Biochemist: The target is a bacterial toxin of the RelE/ParE family, from a type II toxin-antitoxin system: MYRIKILPQAQKDLDRLQGKIFNAAKDEIVRLANNPRPYGALKLTNEDGYRVRIGSYRLLYRIDDKAKEVFIYRLKHRKEAYR

The starting binder is a nanobody: QVQLVESGGGLVQAGGSLRLSCAASGRTFSISIMGWYRQAPGKQRELVAAIAPRDFTAYGDFVKGRFTISRGNAKNTVYLQMNSLSVEDTAVYYCAAEESDGVITVLMSEENVDYWGQGTQVTVSS

Co-folded model of the target and the binder:
């Protein structure tokens, strides 16, 4: 299993969510511990990281396979992700 | 320093339930994640459940939905509700905690545990 570390900005992003979307984000983050490259995960081309969908949001993270660690660095609404 | 004190262990029949408690005292504001490990005789210590800030929870594969970790109102106490117990759940259960390093850590690892409780025996009879 991979250890999940939620970086400070992602903590702030997460704190802006409530209700069902907040719970969905938590569930997806925990799932990455078992499989950091789930179906629907996309490797980003313009930065070092991966992206998964959580409703209208995108969870941005990095994987360190040697250390078995996942770093959650952003959780952005899809409209913000195109800016 | 942080001190962890477990309670709620004991003898229970197979199919029964038990609730473990762990009270943390001292500099508890420095704790990032708390959880439970267990060790049966002759086996390696294994993660049972963990709870992190914002109530992220994770469970060992053997739990299969039977156990639930939760946090008390004061946030210095964690509970492990254990349902549908079987003989294979017989072990000493240890409360464990990791100190904060400025991030939220969701999954515990044994080599990173900073504080251990003394353990509480859970015995499941057939």
């Amino acid at each position: 299993m991979y250890r999940i570390k939620i970086l400070p900005q992602a903590q702030k992003d997460l704190d802006r969510l409530q209700g069902k979307i907040f719970n969905a984000a938590k569930d997806e983050i925990v799932r990455l511990a078992n499989n950091p490259r789930p179906y629907g995960a996309l490797k980003l081309t313009n930065e070092d990281g991966y992206r998964v969908r959580i409703g209208s949001y995108r969870l941005l993270y990095r994987i360190d396979d040697k250390a078995k660690e996942v770093f959650i660095y952003r959780l952005k609404h899809r409209k913000e992700a195109y800016r | 320093q942080v001190q962890l004190v477990e309670s709620g262990g004991g003898l229970v029949q197979a199919g029964g339930s038990l609730r473990l408690s762990c009270a943390a005292s001292g500099r508890t504001f420095s704790i990032s994640i708390m959880g439970w490990y267990r060790q049966a005789p002759g086996k390696q210590r294994e993660l049972v459940a963990a709870i992190a800030p914002r109530d992220f929870t994770a469970y060992g594969d053997f739990v299969k939905g039977r156990f639930t970790i939760s946090r008390g109102n004061a946030k210095n106490t964690v509970y492990l509700q254990m349902n549908s117990l079987s003989v294979e759940d017989t072990a000493v259960y240890y409360c464990a905690a990791e100190e904060s390093d400025g991030v939220i850590t969701v999954l515990m690892s044994e080599e990173n545990v900073d504080y251990w409780g003394q353990g509480t025996q859970v015995t499941v009879s057939s």

Where do they meet?

Structural biologist: On the target's strand from R3 to I6, the loop residues flanking it, and helices carrying Q11, L14, D15, F22, K26 and I29. All the structures and outcomes here are model predictions, untested by experiment. Numbering is sequential along each chain, with no antibody scheme.

In the binder's CDR3, I104 and V106 pair backbone to backbone with target I6 and I4, while E98 and D101 form salt bridges with target R3 and K5. From CDR2, F56 rests on a largely hydrophobic patch and R54 reaches target D15.

Biochemist: What happens in the first step, with binder substitutions F56W, L107V and S109H?

Structural biologist: F56 lies against target I6, L14, K26 and I29. L107 touches target M1, and both its backbone and S109 hydrogen-bond to R3. The variant underperforms in silico, so the starting design remains the incumbent, the best so far. W56 loses I6, V107 shifts to target I4 and A33, and both hydrogen bonds disappear, although binder N112 gains one to R3. Tryptophan may fit the patch poorly, but its effect is not isolated.

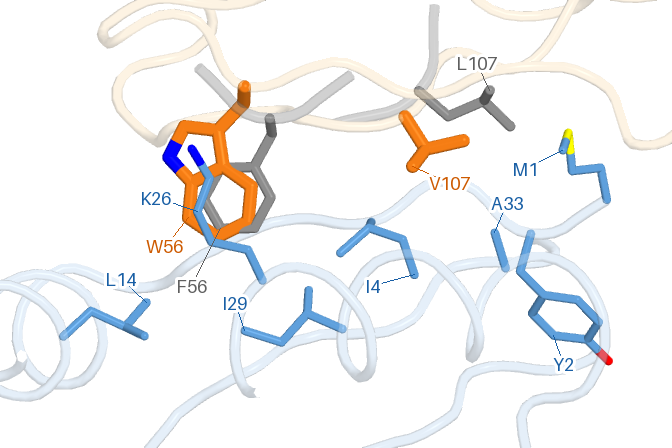
F56W and L107V near target M1, I4, L14, K26, I29 and A33, with old side chains gray, new ones orange and target residues blue. These views use one predicted model apiece and draw its polar contacts as dashes; the text goes by what most predictions agree on, which may be fewer bonds.

Biochemist: How about V103N, I104T and T105N?

Structural biologist: V103 leans on target K5 and L7, I104 on I6 and Q11, and T105 only grazes the strand. Predicted binding is weaker. T104 adds a hydrogen bond to Q11 and N105 settles against target R3 and K5, but N103 makes little contact, and binder S109 loses its bond to R3. The new polar contacts probably fail to repay the lost hydrophobic packing.

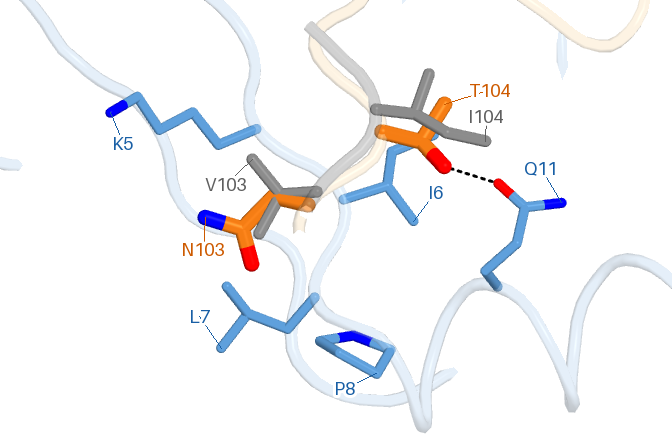
I104T and V103N beside target K5, I6, L7, P8 and Q11.

Biochemist: And R54A with V106I and S109D?

Structural biologist: R54 pairs with target D15 and touches F22, V106 covers I4 and I6, and S109 bonds to R3. Computed binding goes down. I106 preserves valine's contacts, whereas A54 keeps only a backbone hydrogen bond to target K26, and D109 touches R3 without bonding. Losing arginine's salt bridge and packing is a plausible cause.

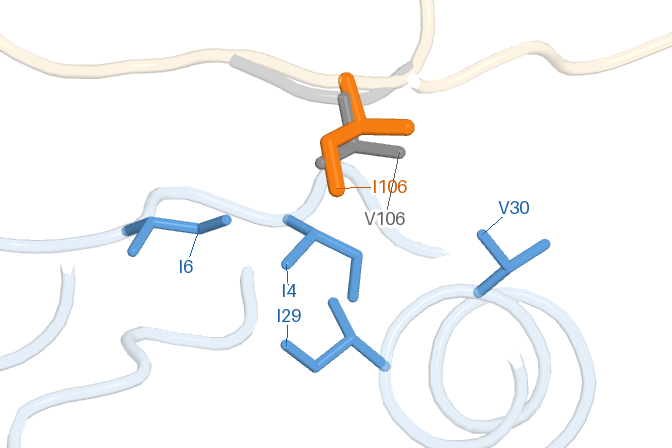
V106I among target I4, I6, I29 and V30.

Biochemist: What do F56L and G102L do?

Structural biologist: F56 occupies its hydrophobic patch, and G102 brushes target P8 and Q11. The pair is predicted to be very harmful. No reliable pose emerges, so there are no new contacts to interpret. Leucine may cover the patch less well than a ring, or the loop may need glycine's flexibility.

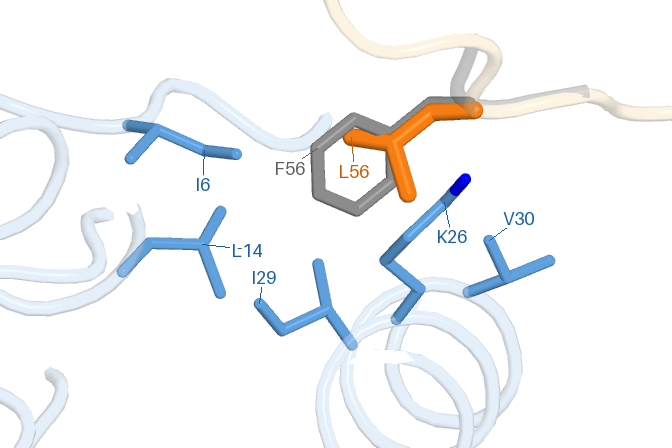
F56L laid onto the earlier design's pose, with target I6, L14, K26 and I29.

Biochemist: What follows from D101K, I104N and L107D?

Structural biologist: D101 pairs with target K5, I104 rests on I6 and Q11, and L107 contacts M1 and R3. This step underperforms in silico. The salt bridge goes, N104 trades its packing for a hydrogen bond to Q11, and D107 scarcely reaches R3. Binder V106 also loses its backbone pairing. CDR2 gains some contacts, but apparently too little to offset a loosened CDR3.

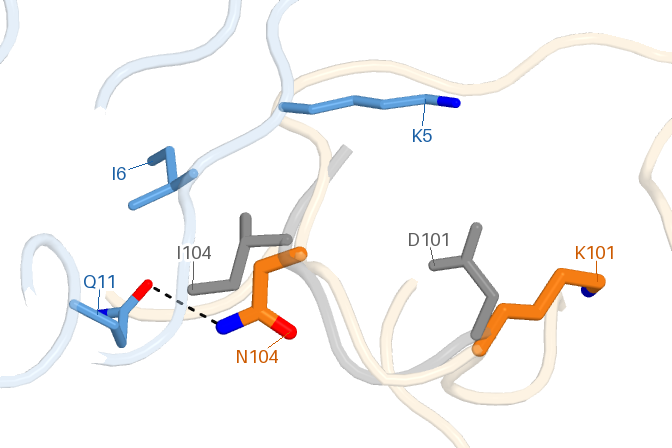
I104N and D101K with target K5, I6 and Q11.

Biochemist: Suppose F56W comes with N112V?

Structural biologist: Those replace the ring on the hydrophobic patch and an asparagine lying against target R3. Predicted binding is much weaker, and the binder's placement is uncertain. Both tryptophan variants fare poorly, which suggests limited room, though each carries other substitutions.

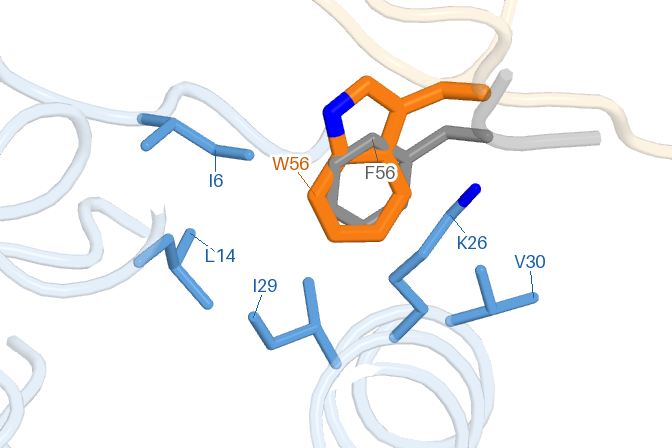
F56W amid target I6, L14, K26, I29 and V30.

Biochemist: How does D101R with M108G fare?

Structural biologist: D101 supplies the salt bridge to target K5, while M108 only skims R3. Computed binding drops sharply, leaving no trustworthy pose. Like lysine earlier, arginine at 101 puts a positive charge near K5, so repulsion is a reasonable guess. Glycine may also loosen the loop.

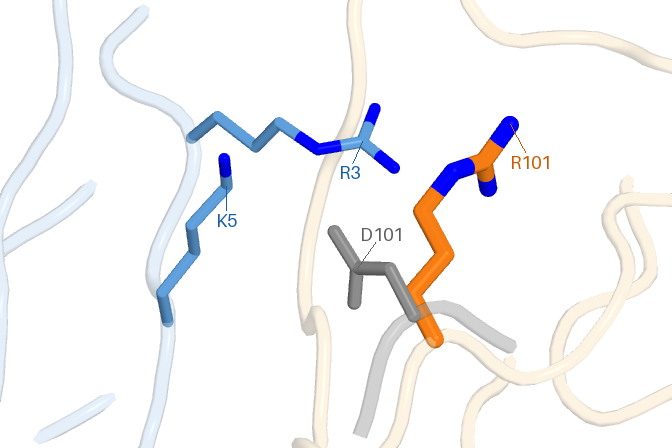
D101R near target R3 and K5.

Biochemist: What about T57I and E98S?

Structural biologist: T57 has a glancing contact with target V30, and E98 pairs with R3. The variant underperforms badly in silico. Without a dependable structure, I can only suspect the loss of the negative charge facing R3.

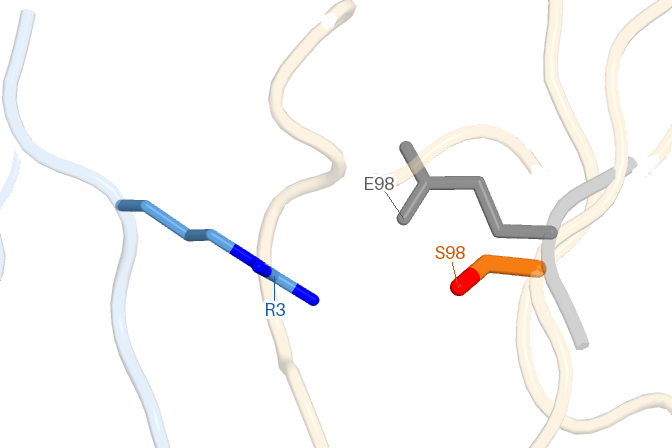
E98S beside target R3.

Biochemist: And R54D together with V106L?

Structural biologist: R54 engages target D15, F22 and K26, and V106 sits on I4 and I6. Predicted binding is far weaker, with no settled arrangement of the chains. Aspartate at 54 would face another aspartate, D15, possibly turning attraction into repulsion. This step cannot separate out leucine's effect.

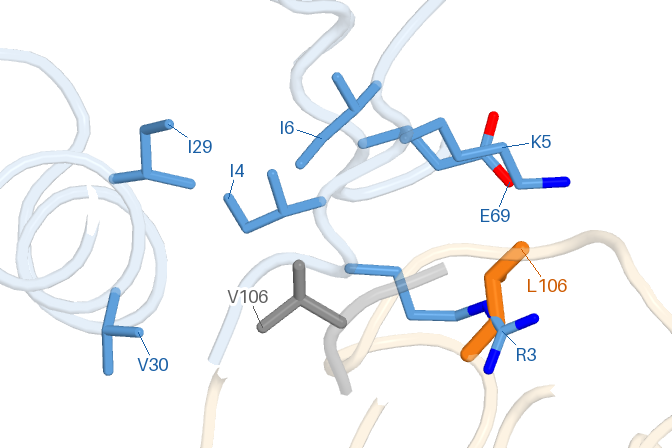
V106L laid onto the earlier design's pose, near target I4, I6, I29 and V30.

Biochemist: What comes of R54G and T105D?

Structural biologist: R54 holds the salt bridge to target D15, whereas T105 lightly touches R3, I4 and K5. The combination is predicted to be strongly harmful. Its contacts cannot be read reliably, but glycine has neither arginine's charge nor its reach, which probably matters.

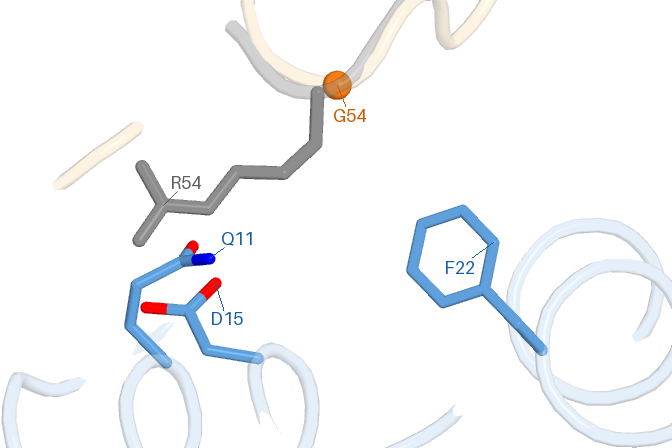
R54G with target Q11, D15 and F22.

Biochemist: How do T57P, V103G and S109G compare with the incumbent?

Structural biologist: T57 grazes target V30, V103 lies on K5 and L7, and S109 bonds to R3. Computed binding goes down steeply, and no convincing pose remains. The glycines remove contacting side chains and proline might distort CDR2, so any of them could contribute.

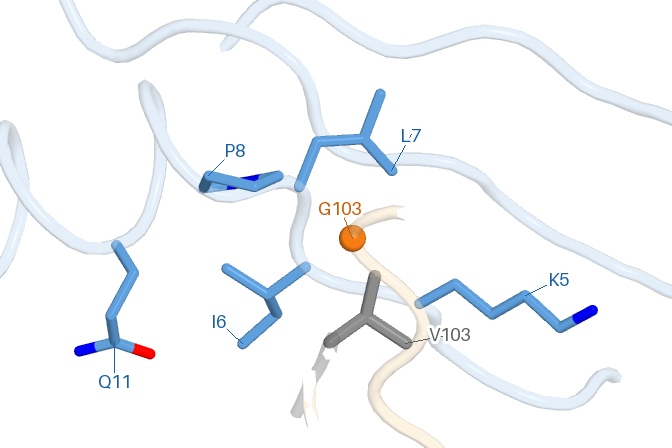
V103G alongside target K5, I6, L7 and P8.

Biochemist: What about R54I with L107V?

Structural biologist: R54 reaches target D15 and F22, and L107 meets M1 and R3. Predicted binding is much weaker, and the complex is poorly defined. Hydrophobic bulk at 54 seems a poor replacement for the charge, although valine's share is unknown.

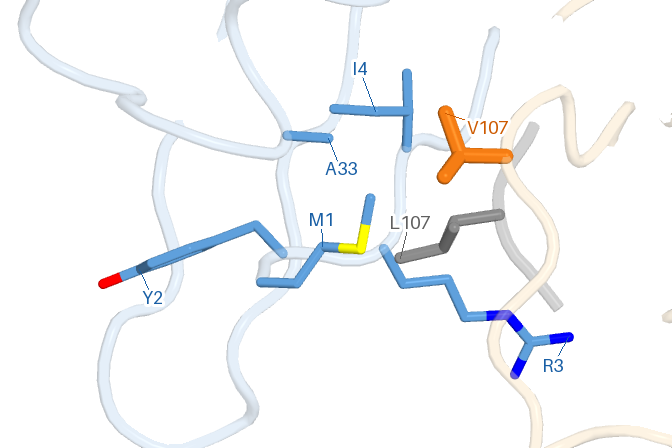
L107V near target M1, Y2, R3, I4 and A33.

Biochemist: And R54Q, E98D and V106S?

Structural biologist: R54 and E98 pair with target D15 and R3, and V106 covers I4 and I6. The design underperforms by a wide margin in silico, with no credible pose. Each substitution could cost something: glutamine is uncharged, aspartate is shorter than glutamate, and serine offers little hydrophobic surface. The starting design is still the incumbent.

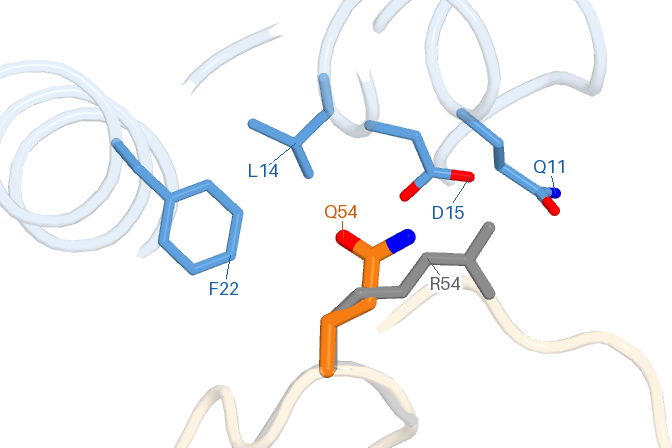
R54Q laid onto the earlier design's pose, with target Q11, L14, D15 and F22.

Biochemist: What do V106L and S109E do?

Structural biologist: V106 rests on target I4 and I6, and S109 hydrogen-bonds to R3. Computed binding goes up, and both substitutions carry forward in a new incumbent. L106 keeps the backbone pairing and packing with I4, though not the packing with I6, and E109 forms a salt bridge with R3. Binder F56 also gains target V30, and the G102 backbone bonds to Q11.

Glutamate may reach R3 better than the shorter aspartate, which forms no bridge from this position, but neither substitution is isolated. Since leucine is tolerated here, R54D looks the likelier problem in the earlier pairing.

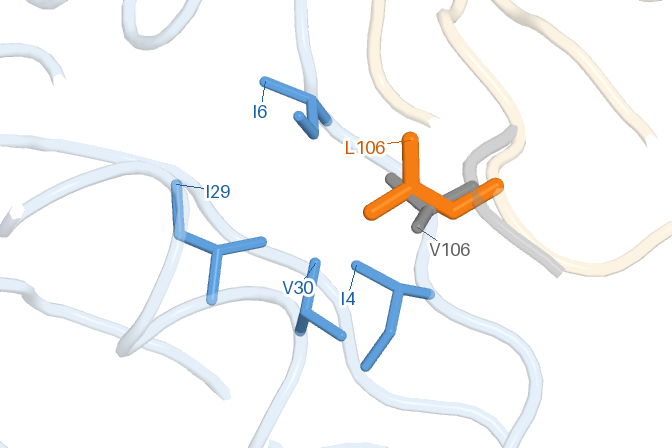
V106L among target I4, I6, I29 and V30.

Biochemist: How about I33L, T57A and L107V on that incumbent?

Structural biologist: Binder I33 and T57 have no persistent target contact there, while L107 lies against target R3 and bonds to it through the backbone. Predicted binding is stronger, so all three join the incumbent. V107 retains those contacts and adds target M1 and Y2, while L33 and A57 stay off the interface. The added packing may help, but L107V also appears in two losing variants, so its value may depend on its neighbors. The other substitutions could act through loop shape.

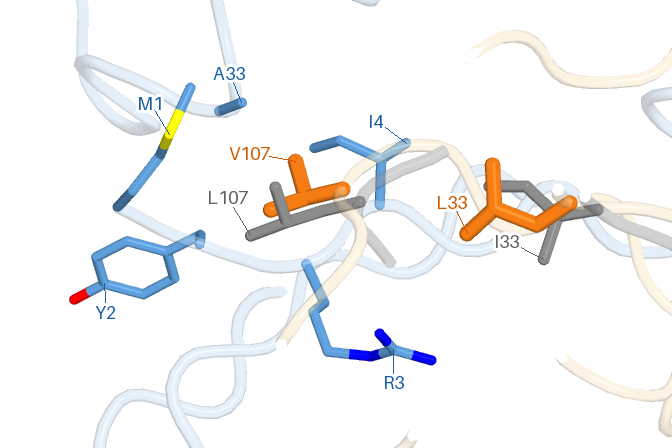
L107V and I33L, with target M1, Y2, R3, I4 and A33.

Biochemist: And S32D with A58V?

Structural biologist: Neither binder S32 nor A58 touches the target consistently. The variant outperforms the incumbent in silico and replaces it. V58 now meets target M1, and binder V103 extends its packing to P8. The larger hydrophobic side chain at 58 plausibly widens the interface. D32 makes no lasting contact, so contacts cannot explain any part it plays.

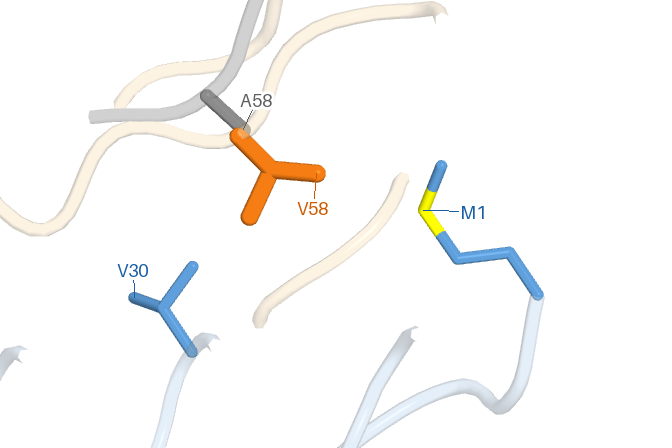
A58V near target M1 and V30.

Biochemist: Which design is best overall?

Structural biologist: That one, with predicted binding far stronger than at the start and a confidently modelled interface. It carries S32D, I33L, T57A, A58V, V106L, L107V and S109E: QVQLVESGGGLVQAGGSLRLSCAASGRTFSIDLMGWYRQAPGKQRELVAAIAPRDFAVYGDFVKGRFTISRGNAKNTVYLQMNSLSVEDTAVYYCAAEESDGVITLVMEEENVDYWGQGTQVTVSS

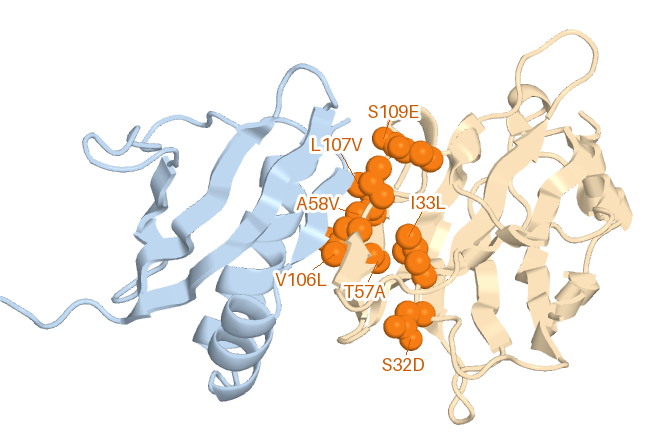
The whole final complex, with the target pale blue, the binder pale orange and side chains that differ from the start as orange spheres.

Biochemist: So what does this target want from a binder?

Structural biologist: The predictions favor a CDR3 whose backbone pairs with target I4 and I6, supported by aliphatic side chains at binder V103, I104, L106 and V107. In CDR2 they favor phenylalanine at 56 against target I6, L14, K26 and I29, with valine at 58 reaching M1.

Around that core they favor complementary charges: binder R54 for target D15, D101 for K5, and E98 for R3. Glutamate at 109 also suits R3, although the final model shows packing there without the salt bridge.

Because substitutions always come in groups, these individual preferences are inferences. On that basis, the predictions argue against replacing binder R54, resizing F56, shortening or neutralizing E98, putting a positive charge at 101, and trading CDR3's hydrophobic contacts for polar side chains or glycine.